Editing a minibinder against a bacterial DUF2283 protein

The target was a bacterial DUF2283 domain-containing protein, or possibly one domain of it, with this sequence: MKISYDKEVDALSIIFAETTVTTKHLAEGIAADFDRDGRLVGLEILDASSRLGSDETFRTLEVAGVG

Its site combined a strand running from L61 to G65, hydrophobic side chains such as F16, L26, I30 and L40, and a helix and loop spanning R51 to F58.

The starting binder had 84 residues: MERESREERRRRREREFLEELKDIKFKPAFLEDERDGVPYLGLGFPVEDYYFVVWFRDEDGDEEFYKALRILRNLAEILEEVLQ

Modelled complex:
């Protein structure tokens, strides 16, 4: 599981699992990756500082597996 | 000499957090941790097999709490749209 933020393009990427994915693009600069079972396995957010309200807080965001 | 105690501040922040996110589809949780002897508070919720948390230090001012709250709420709204 990996969170990365690209400050040059203001893009936040969250990868929950590395597997074969189907990507869906939302009209709002949001893309989501789904595995073949339809489970969310990735999320990409453009203009992330504006959408989430802070350019500094991505360091404090964590994602963990429940099990 | 009316000062909010650490415990009163924690309860207020927990109350405000839970009220702000009472209408999202995910179950919000107010979390505590300690990292290298420094107490932290976490605002989180589960999504499928994963848990999203924004951490800030207990000693941080309310400005940091409200920043964390906004990030988590906005992320919850994005995830609700993605998972419809």
């Amino acid at each position: 599981m990996k969170i990365s933020y690209d400050k040059e393009v203001d893009a936040l990427s969250i990868i929950f699992a590395e597997t074969t994915v189907t990507t869906k693009h939302l009209a709002e600069g949001i893309a989501a990756d789904f595995d073949r079972d339809g489970r969310l396995v990735g999320l990409e957010i453009l203009d992330a500082s504006s959408r989430l309200g802070s350019d500094e807080t991505f360091r404090t965001l964590e994602v963990a597996g429940v099990g | 000499m009316e000062r909010e105690s650490r415990e009163e501040r924690r309860r207020r922040r927990e109350r405000e957090f839970l009220e702000e996110l009472k209408d999202i589809k995910f179950k919000p949780a107010f979390l505590e941790d300690e990292r290298d002897g420094v107490p932290y508070l976490g605002l989180g919720f589960p999504v499928e097999d994963y848990y999203f948390v924004v951490w800030f230090r207990d000693e941080d001012g309310d400005e940091e709490f409200y920043k964390a709250l906004r990030i988590l709420r906005n992320l919850a709204e994005i995830l609700e749209e993605v998972l419809q």

The binder's third strand paired with the target strand through backbone hydrogen bonds, while its second helix lay against hydrophobic side chains. Each variant was made from the best design so far and compared with it, and edited positions always refer to the binder. All structures and binding changes were computed, and none was checked by measurement.

Variant 1. The edits were Y to L at position 51 and V to T at position 53, whose backbones paired with target A64 and E62. The predicted outcome was a complex of about the same stability, so the starting design was retained. Both pairings survived, probably because backbone hydrogen bonds need no particular side chain.

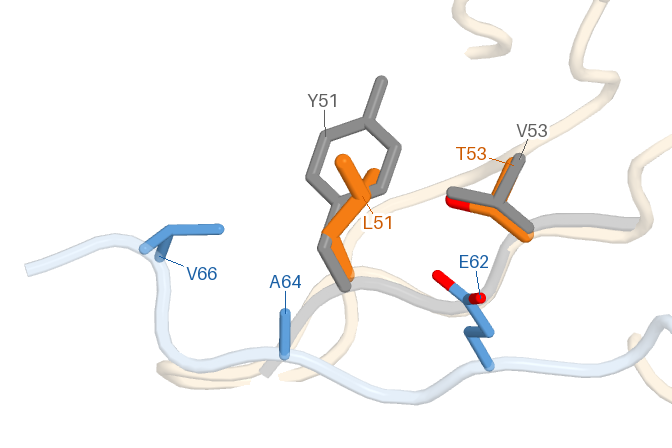
Y to L at position 51 and V to T at position 53 near target E62, A64 and V66, with old side chains gray, new ones orange and target residues blue. Each close-up shows one of several predicted models, with close polar atoms joined by dashes; the discussion ignores those that don't recur across predictions.

Variant 2. D to L at position 49 came with V to Y at position 82. The aspartate had paired with the backbone of target V66, and the valine had touched target L26, A32 and L40. The prediction was a regression. No reliable bound structure emerged, so crowding by the larger tyrosine was only a possible explanation.

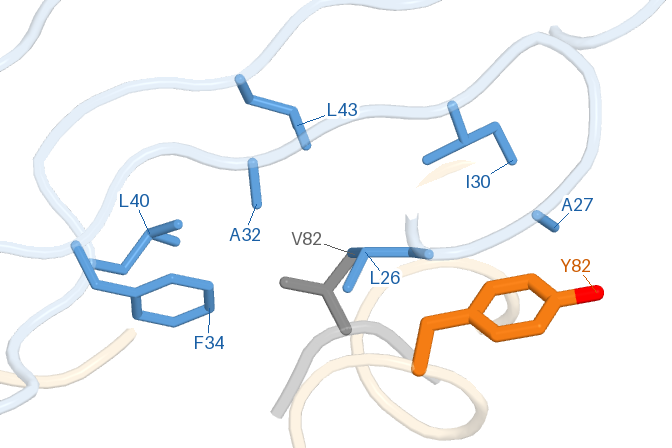
V to Y at position 82, with target L26, A32 and L40.

Variant 3. This combined D to N at position 49, Y to F at positions 50 and 51, and L to K at position 83. In order, the old residues had contacted target V66, M1 and F16, A64, and L40. Carrying these edits, the binder was predicted to bind more weakly. Its placement was uncertain, leaving no contacts to explain the loss.

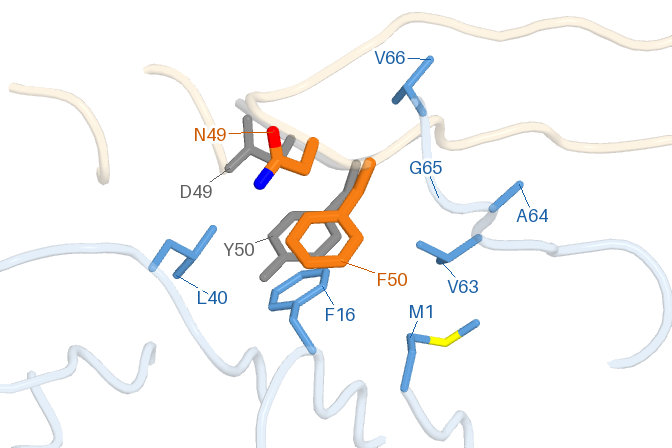
Y to F at position 50 and D to N at position 49, with target M1, F16 and V66.

Variant 4. P to I at position 46 accompanied V to K at position 54. The proline had lacked a steady contact, and the valine had rested against target L61. Predicted binding improved greatly, and both edits were carried forward. Binder K54 still touched L61 and added a salt bridge to target D55 and a hydrogen bond to T60, while binder I46 grazed target V66. Binder Y51 and F52 also gained packing. Lysine's hydrocarbon stem and charged tip seemed suited to these mixed surroundings, but neither edit was tested alone.

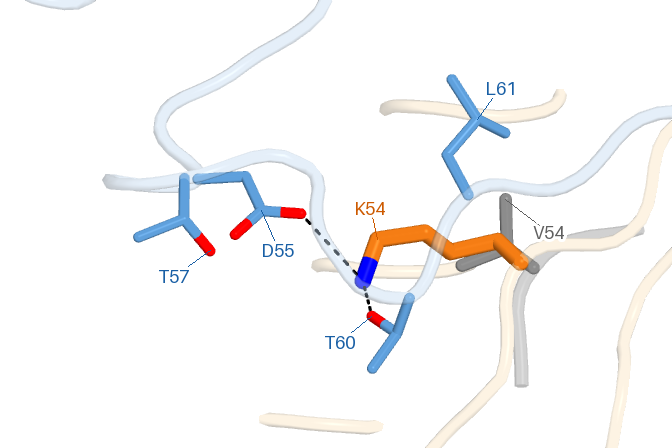
V to K at position 54, with target D55, T60 and L61.

Variant 5. The third strand received Y to R at position 50, Y to E at position 51, V to R at position 53 and W to Y at position 55. Binder Y50 had touched target M1, F16 and V63, and the others had run alongside target T60 to V66. Their computed effect was to weaken binding sharply. Backbone pairing held, but E51 lost the tyrosine's packing and R50 approached target R39. Lost packing and repulsion between the arginines plausibly both contributed.

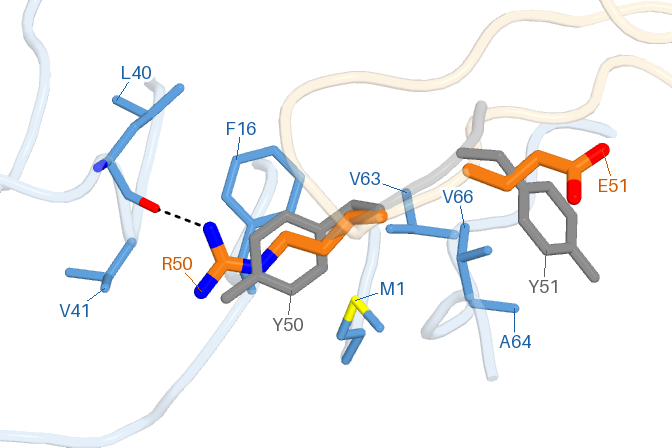
Y to R at position 50 and Y to E at position 51, with target M1, F16 and A64.

Variant 6. E to Q at position 48 was paired with I to V at position 71. The loop glutamate had brushed target L40, and the helical isoleucine had met target L52, G53, D55 and F58. The modelled outcome was a much less stable complex. Although Q48 gained a hydrogen bond to the target L40 backbone, V71 packed only against target L52 and T57, and binder K54 lost its salt bridge. Valine may have been too short for this spot.

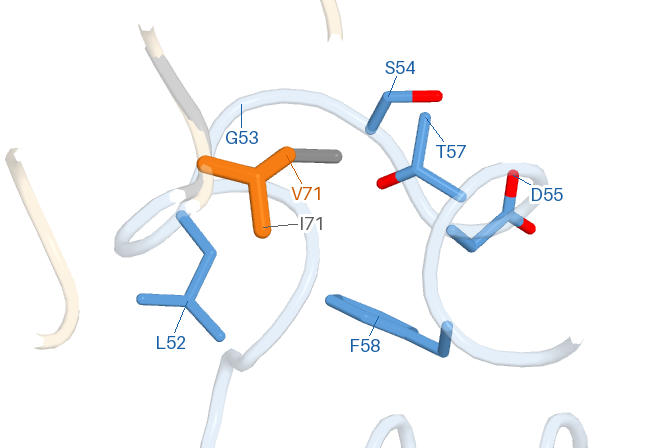
I to V at position 71, with target L52, D55, T57 and F58.

Variant 7. E to Q at position 48 returned with F to I at position 52, K to N at position 67 and E to F at position 81. Binder F52 had lain against target I14, F16 and V63; E48 and K67 had skimmed target L40 and S54; E81 had no steady partner. The prediction was an improvement, and all four edits were kept. Q48 and N67 hydrogen-bonded to the backbones of those same skimmed residues, and F81, on the second helix, covered target L26 and A27. These gains may have outweighed the reduced reach of I52, which retained only target F16.

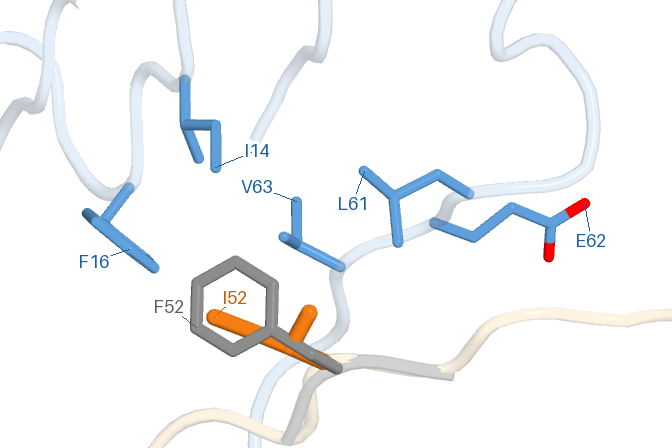
F to I at position 52, with target I14, F16 and V63.

Variant 8. The edits were D to T at position 49, Y to E at position 51, V to A at position 53 and R to Q at position 70. The first three had paired with target V66, A64 and E62, with D49 also forming a salt bridge to target R39. R70 had grazed target L52 and G53. With these edits, the binder's predicted interaction was far weaker. No dependable arrangement was found, so lost charge pairing remained a guess.

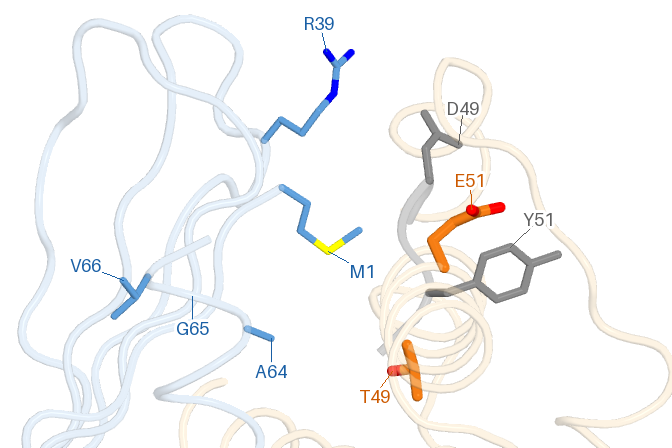
Y to E at position 51 and D to T at position 49, with target R39, A64 and V66.

Variant 9. V to T at position 53 came with K to A at position 54. The valine had paired with target E62, and the lysine had engaged target D55, T60 and L61. Computed binding remained comparable, and the edits were not adopted. T53 preserved the pairing, while A54 only brushed target T60 and L61. The lysine's salt bridge therefore appeared dispensable here, a reminder that an attractive contact need not contribute much.

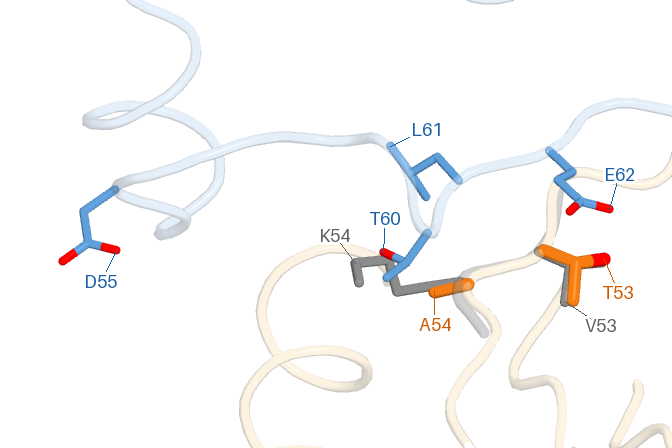
K to A at position 54 and V to T at position 53, with target D55, T60, L61 and E62.

Variant 10. V to I at position 47 joined V to K at position 53. The first valine had lightly touched target F16, and the second had paired with target E62. What these edits did to predicted binding was weaken it. I47 grazed target L40 and K53 kept the pairing, but binder L75 lost contact with target L52 and L61, and binder K54 lost its salt bridge. A small shift in how the helix sat may have been responsible.

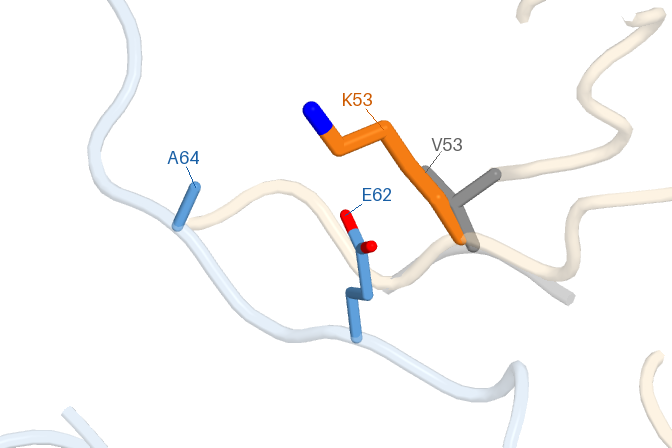
V to K at position 53, with target E62 and A64.

Variant 11. W to Y at position 55 accompanied R to A at position 70. The tryptophan had hydrogen-bonded to target T60 and E62 and lain against the latter, while the arginine had skimmed target L52 and G53. The expected outcome was a less stable complex. Y55 kept the backbone bonds and packing but lost the hydrogen bond to target E62, and A70 just reached target L52. Tryptophan's ring NH probably suited that glutamate, although the arginine edit could also have mattered.

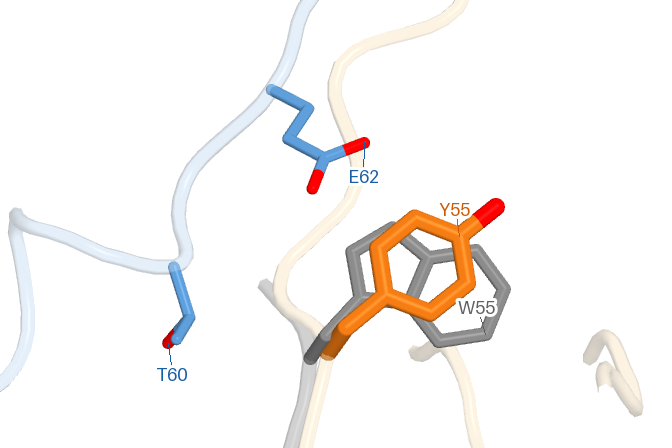
W to Y at position 55, with target T60 and E62.

Variant 12. Q to M at position 48 was combined with V to N at position 53. The glutamine had touched target R39 and L40 and hydrogen-bonded to the latter's backbone; the valine had paired with target E62. The prediction was a large regression, with no trustworthy bound structure. Methionine's side chain cannot donate that hydrogen bond, and asparagine favors strands less than valine, so either might have contributed.

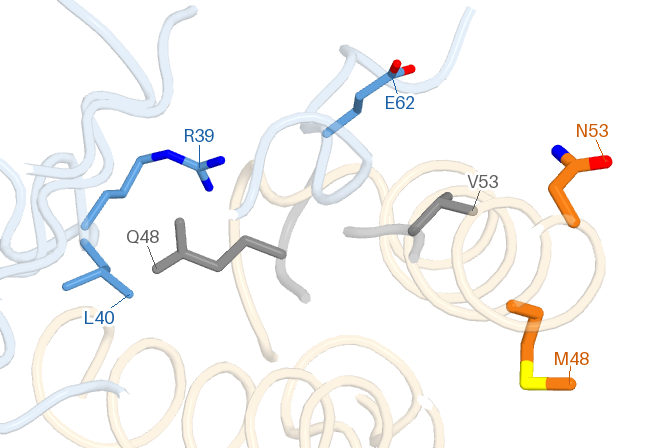
Q to M at position 48 and V to N at position 53, overlaid on the earlier design's pose, with target R39, L40 and E62.

Variant 13. The edits were Y to G at position 50 and I to F at position 52. Both old residues had touched target F16, and the tyrosine also target M1. Carrying this pair, the binder was modelled as binding far more weakly. F52 reached target I3, I14 and V63, but G50 made only glancing contacts. Since phenylalanine had occupied position 52 in earlier best designs, removing the tyrosine ring seemed the likelier cause.

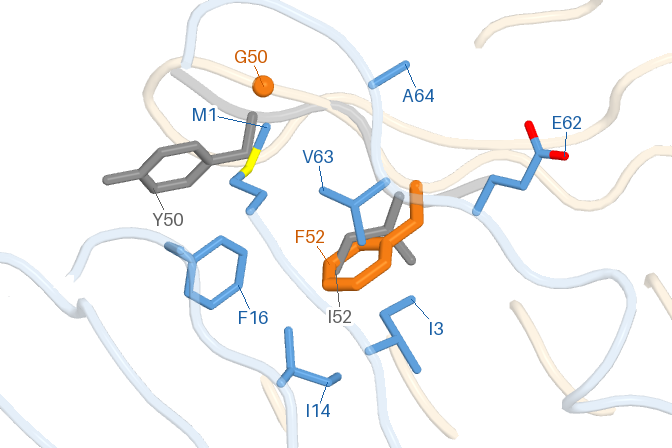
I to F at position 52 and Y to G at position 50, with target M1, I3, I14 and F16.

Variant 14. This brought together R to E at position 35, D to N at position 49, R to V at position 70 and I to L at position 78. Binder R35 and D49 had formed salt bridges with target E62 and R39, R70 had brushed target L52 and G53, and I78 had nestled against target I30 and I45. Predicted binding deteriorated greatly. The binder could not be placed reliably, though disrupting both charge pairs offered a plausible reason.

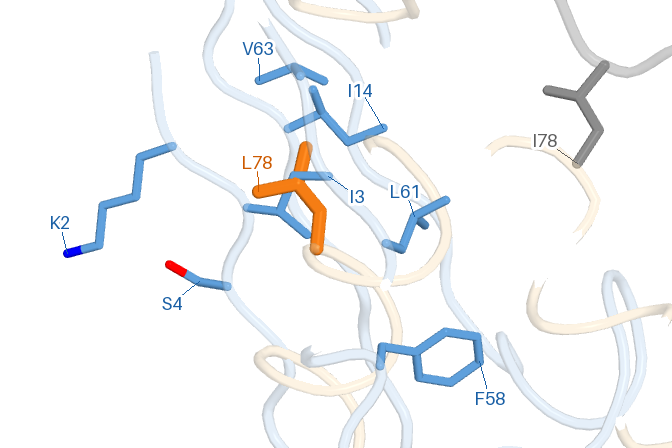
I to L at position 78, overlaid on the earlier design's pose, with target I3, I14, F58 and L61.

Variant 15. E to I at position 16 came with Y to L at position 51. The glutamate, on the first helix, had no steady target contact; the tyrosine had paired with target A64 and touched V66. The computed effect was to strengthen binding, and both edits were carried forward. I16 made no steady contact either, and L51 kept only the backbone pairing, so the contacts did not explain the gain.

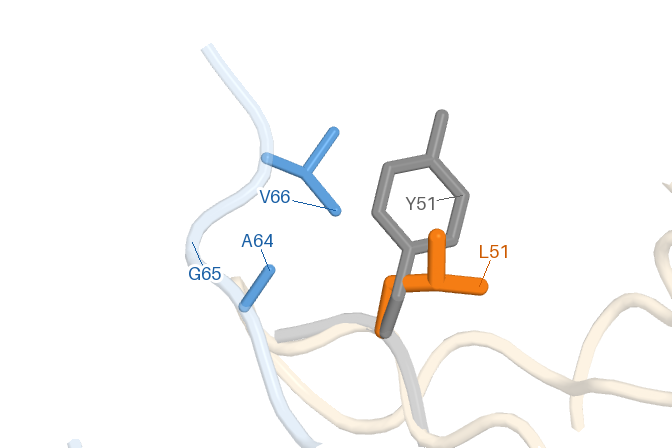
Y to L at position 51, with target A64, G65 and V66.

Variant 16. L to V at position 51 accompanied K to H at position 54. The leucine had paired with target A64, and the lysine had engaged target D55, T60 and L61. The predicted outcome was a destabilized complex. V51 added packing against target A64 and V66, while H54 exchanged the salt bridge for a hydrogen bond. Binder W55, N67 and I71 lost contacts, suggesting a poorer fit along the target loop from S54 to T60.

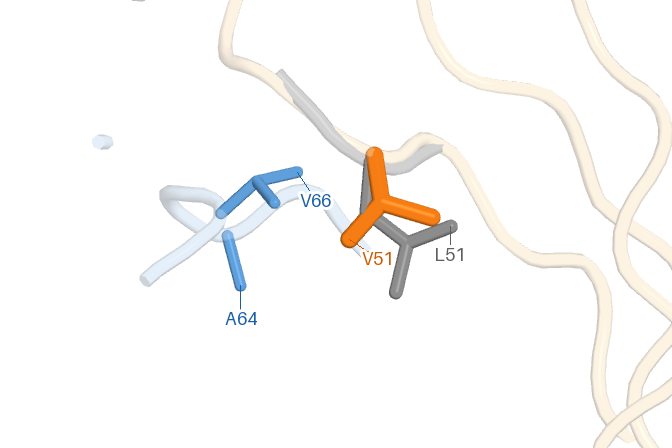
L to V at position 51, with target A64 and V66.

Variant 17. The edits were L to F at position 21, Y to L at position 50, W to Y at position 55 and F to E at position 81. Binder L21 had no steady partner, Y50 had contacted target M1, F16 and L40, W55 target T60 and E62, and F81 target L26 and A27. The prediction was a steep regression. Neither F21 nor E81 held a target contact, and L50 and Y55 kept their packing but lost hydrogen bonds to target L40 and E62. Several losses probably added up.

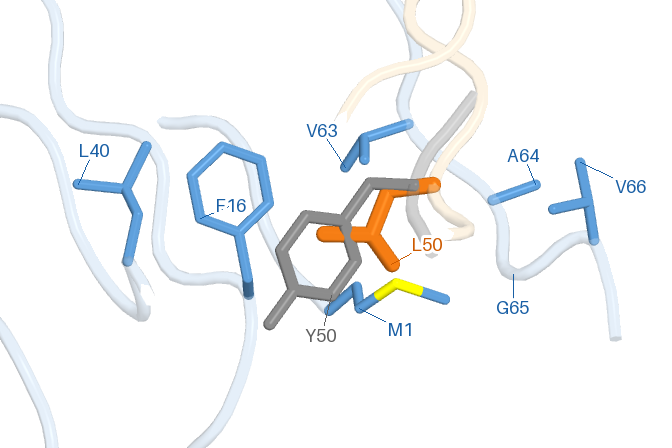
Y to L at position 50, with target M1, F16 and L40.

The best design overall was variant 15, which included the edits of variants 4 and 7 and was predicted to bind far better than the start, with a confidently modelled interface: MERESREERRRRRERIFLEELKDIKFKPAFLEDERDGVPYLGLGFIVQDYLIVKWFRDEDGDEEFYNALRILRNLAEILEFVLQ

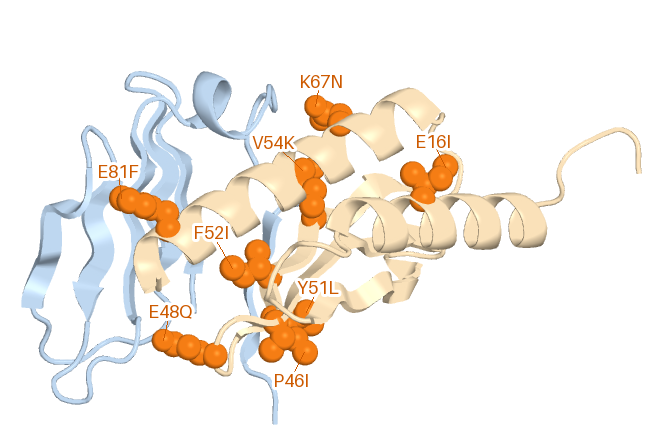
The final complex, with the target pale blue, the binder pale orange and side chains that differ from the start as orange spheres.

The predictions favored a binder strand paired with target T60 to V66, with tyrosine at position 50 against target M1 and F16 and tryptophan at 55 hydrogen-bonding to target E62. Position 53 accepted the beta-branched valine or threonine, 51 leucine or tyrosine, and 54 lysine or alanine. Nearby, the favored design placed glutamine at 48 against target L40, aspartate at 49 opposite target R39, and arginine at 35 opposite target E62. Its second helix offered hydrophobic I71, L75, I78, L79, F81, V82 and L83, with N67 and N74 bonding to the target backbone.

The predictions disfavored variants that replaced binder D49, Y50 or W55, shortened I71, or put a charge at position 51 or 53. Because the edits always came in groups, these preferences remained inferences from combined changes.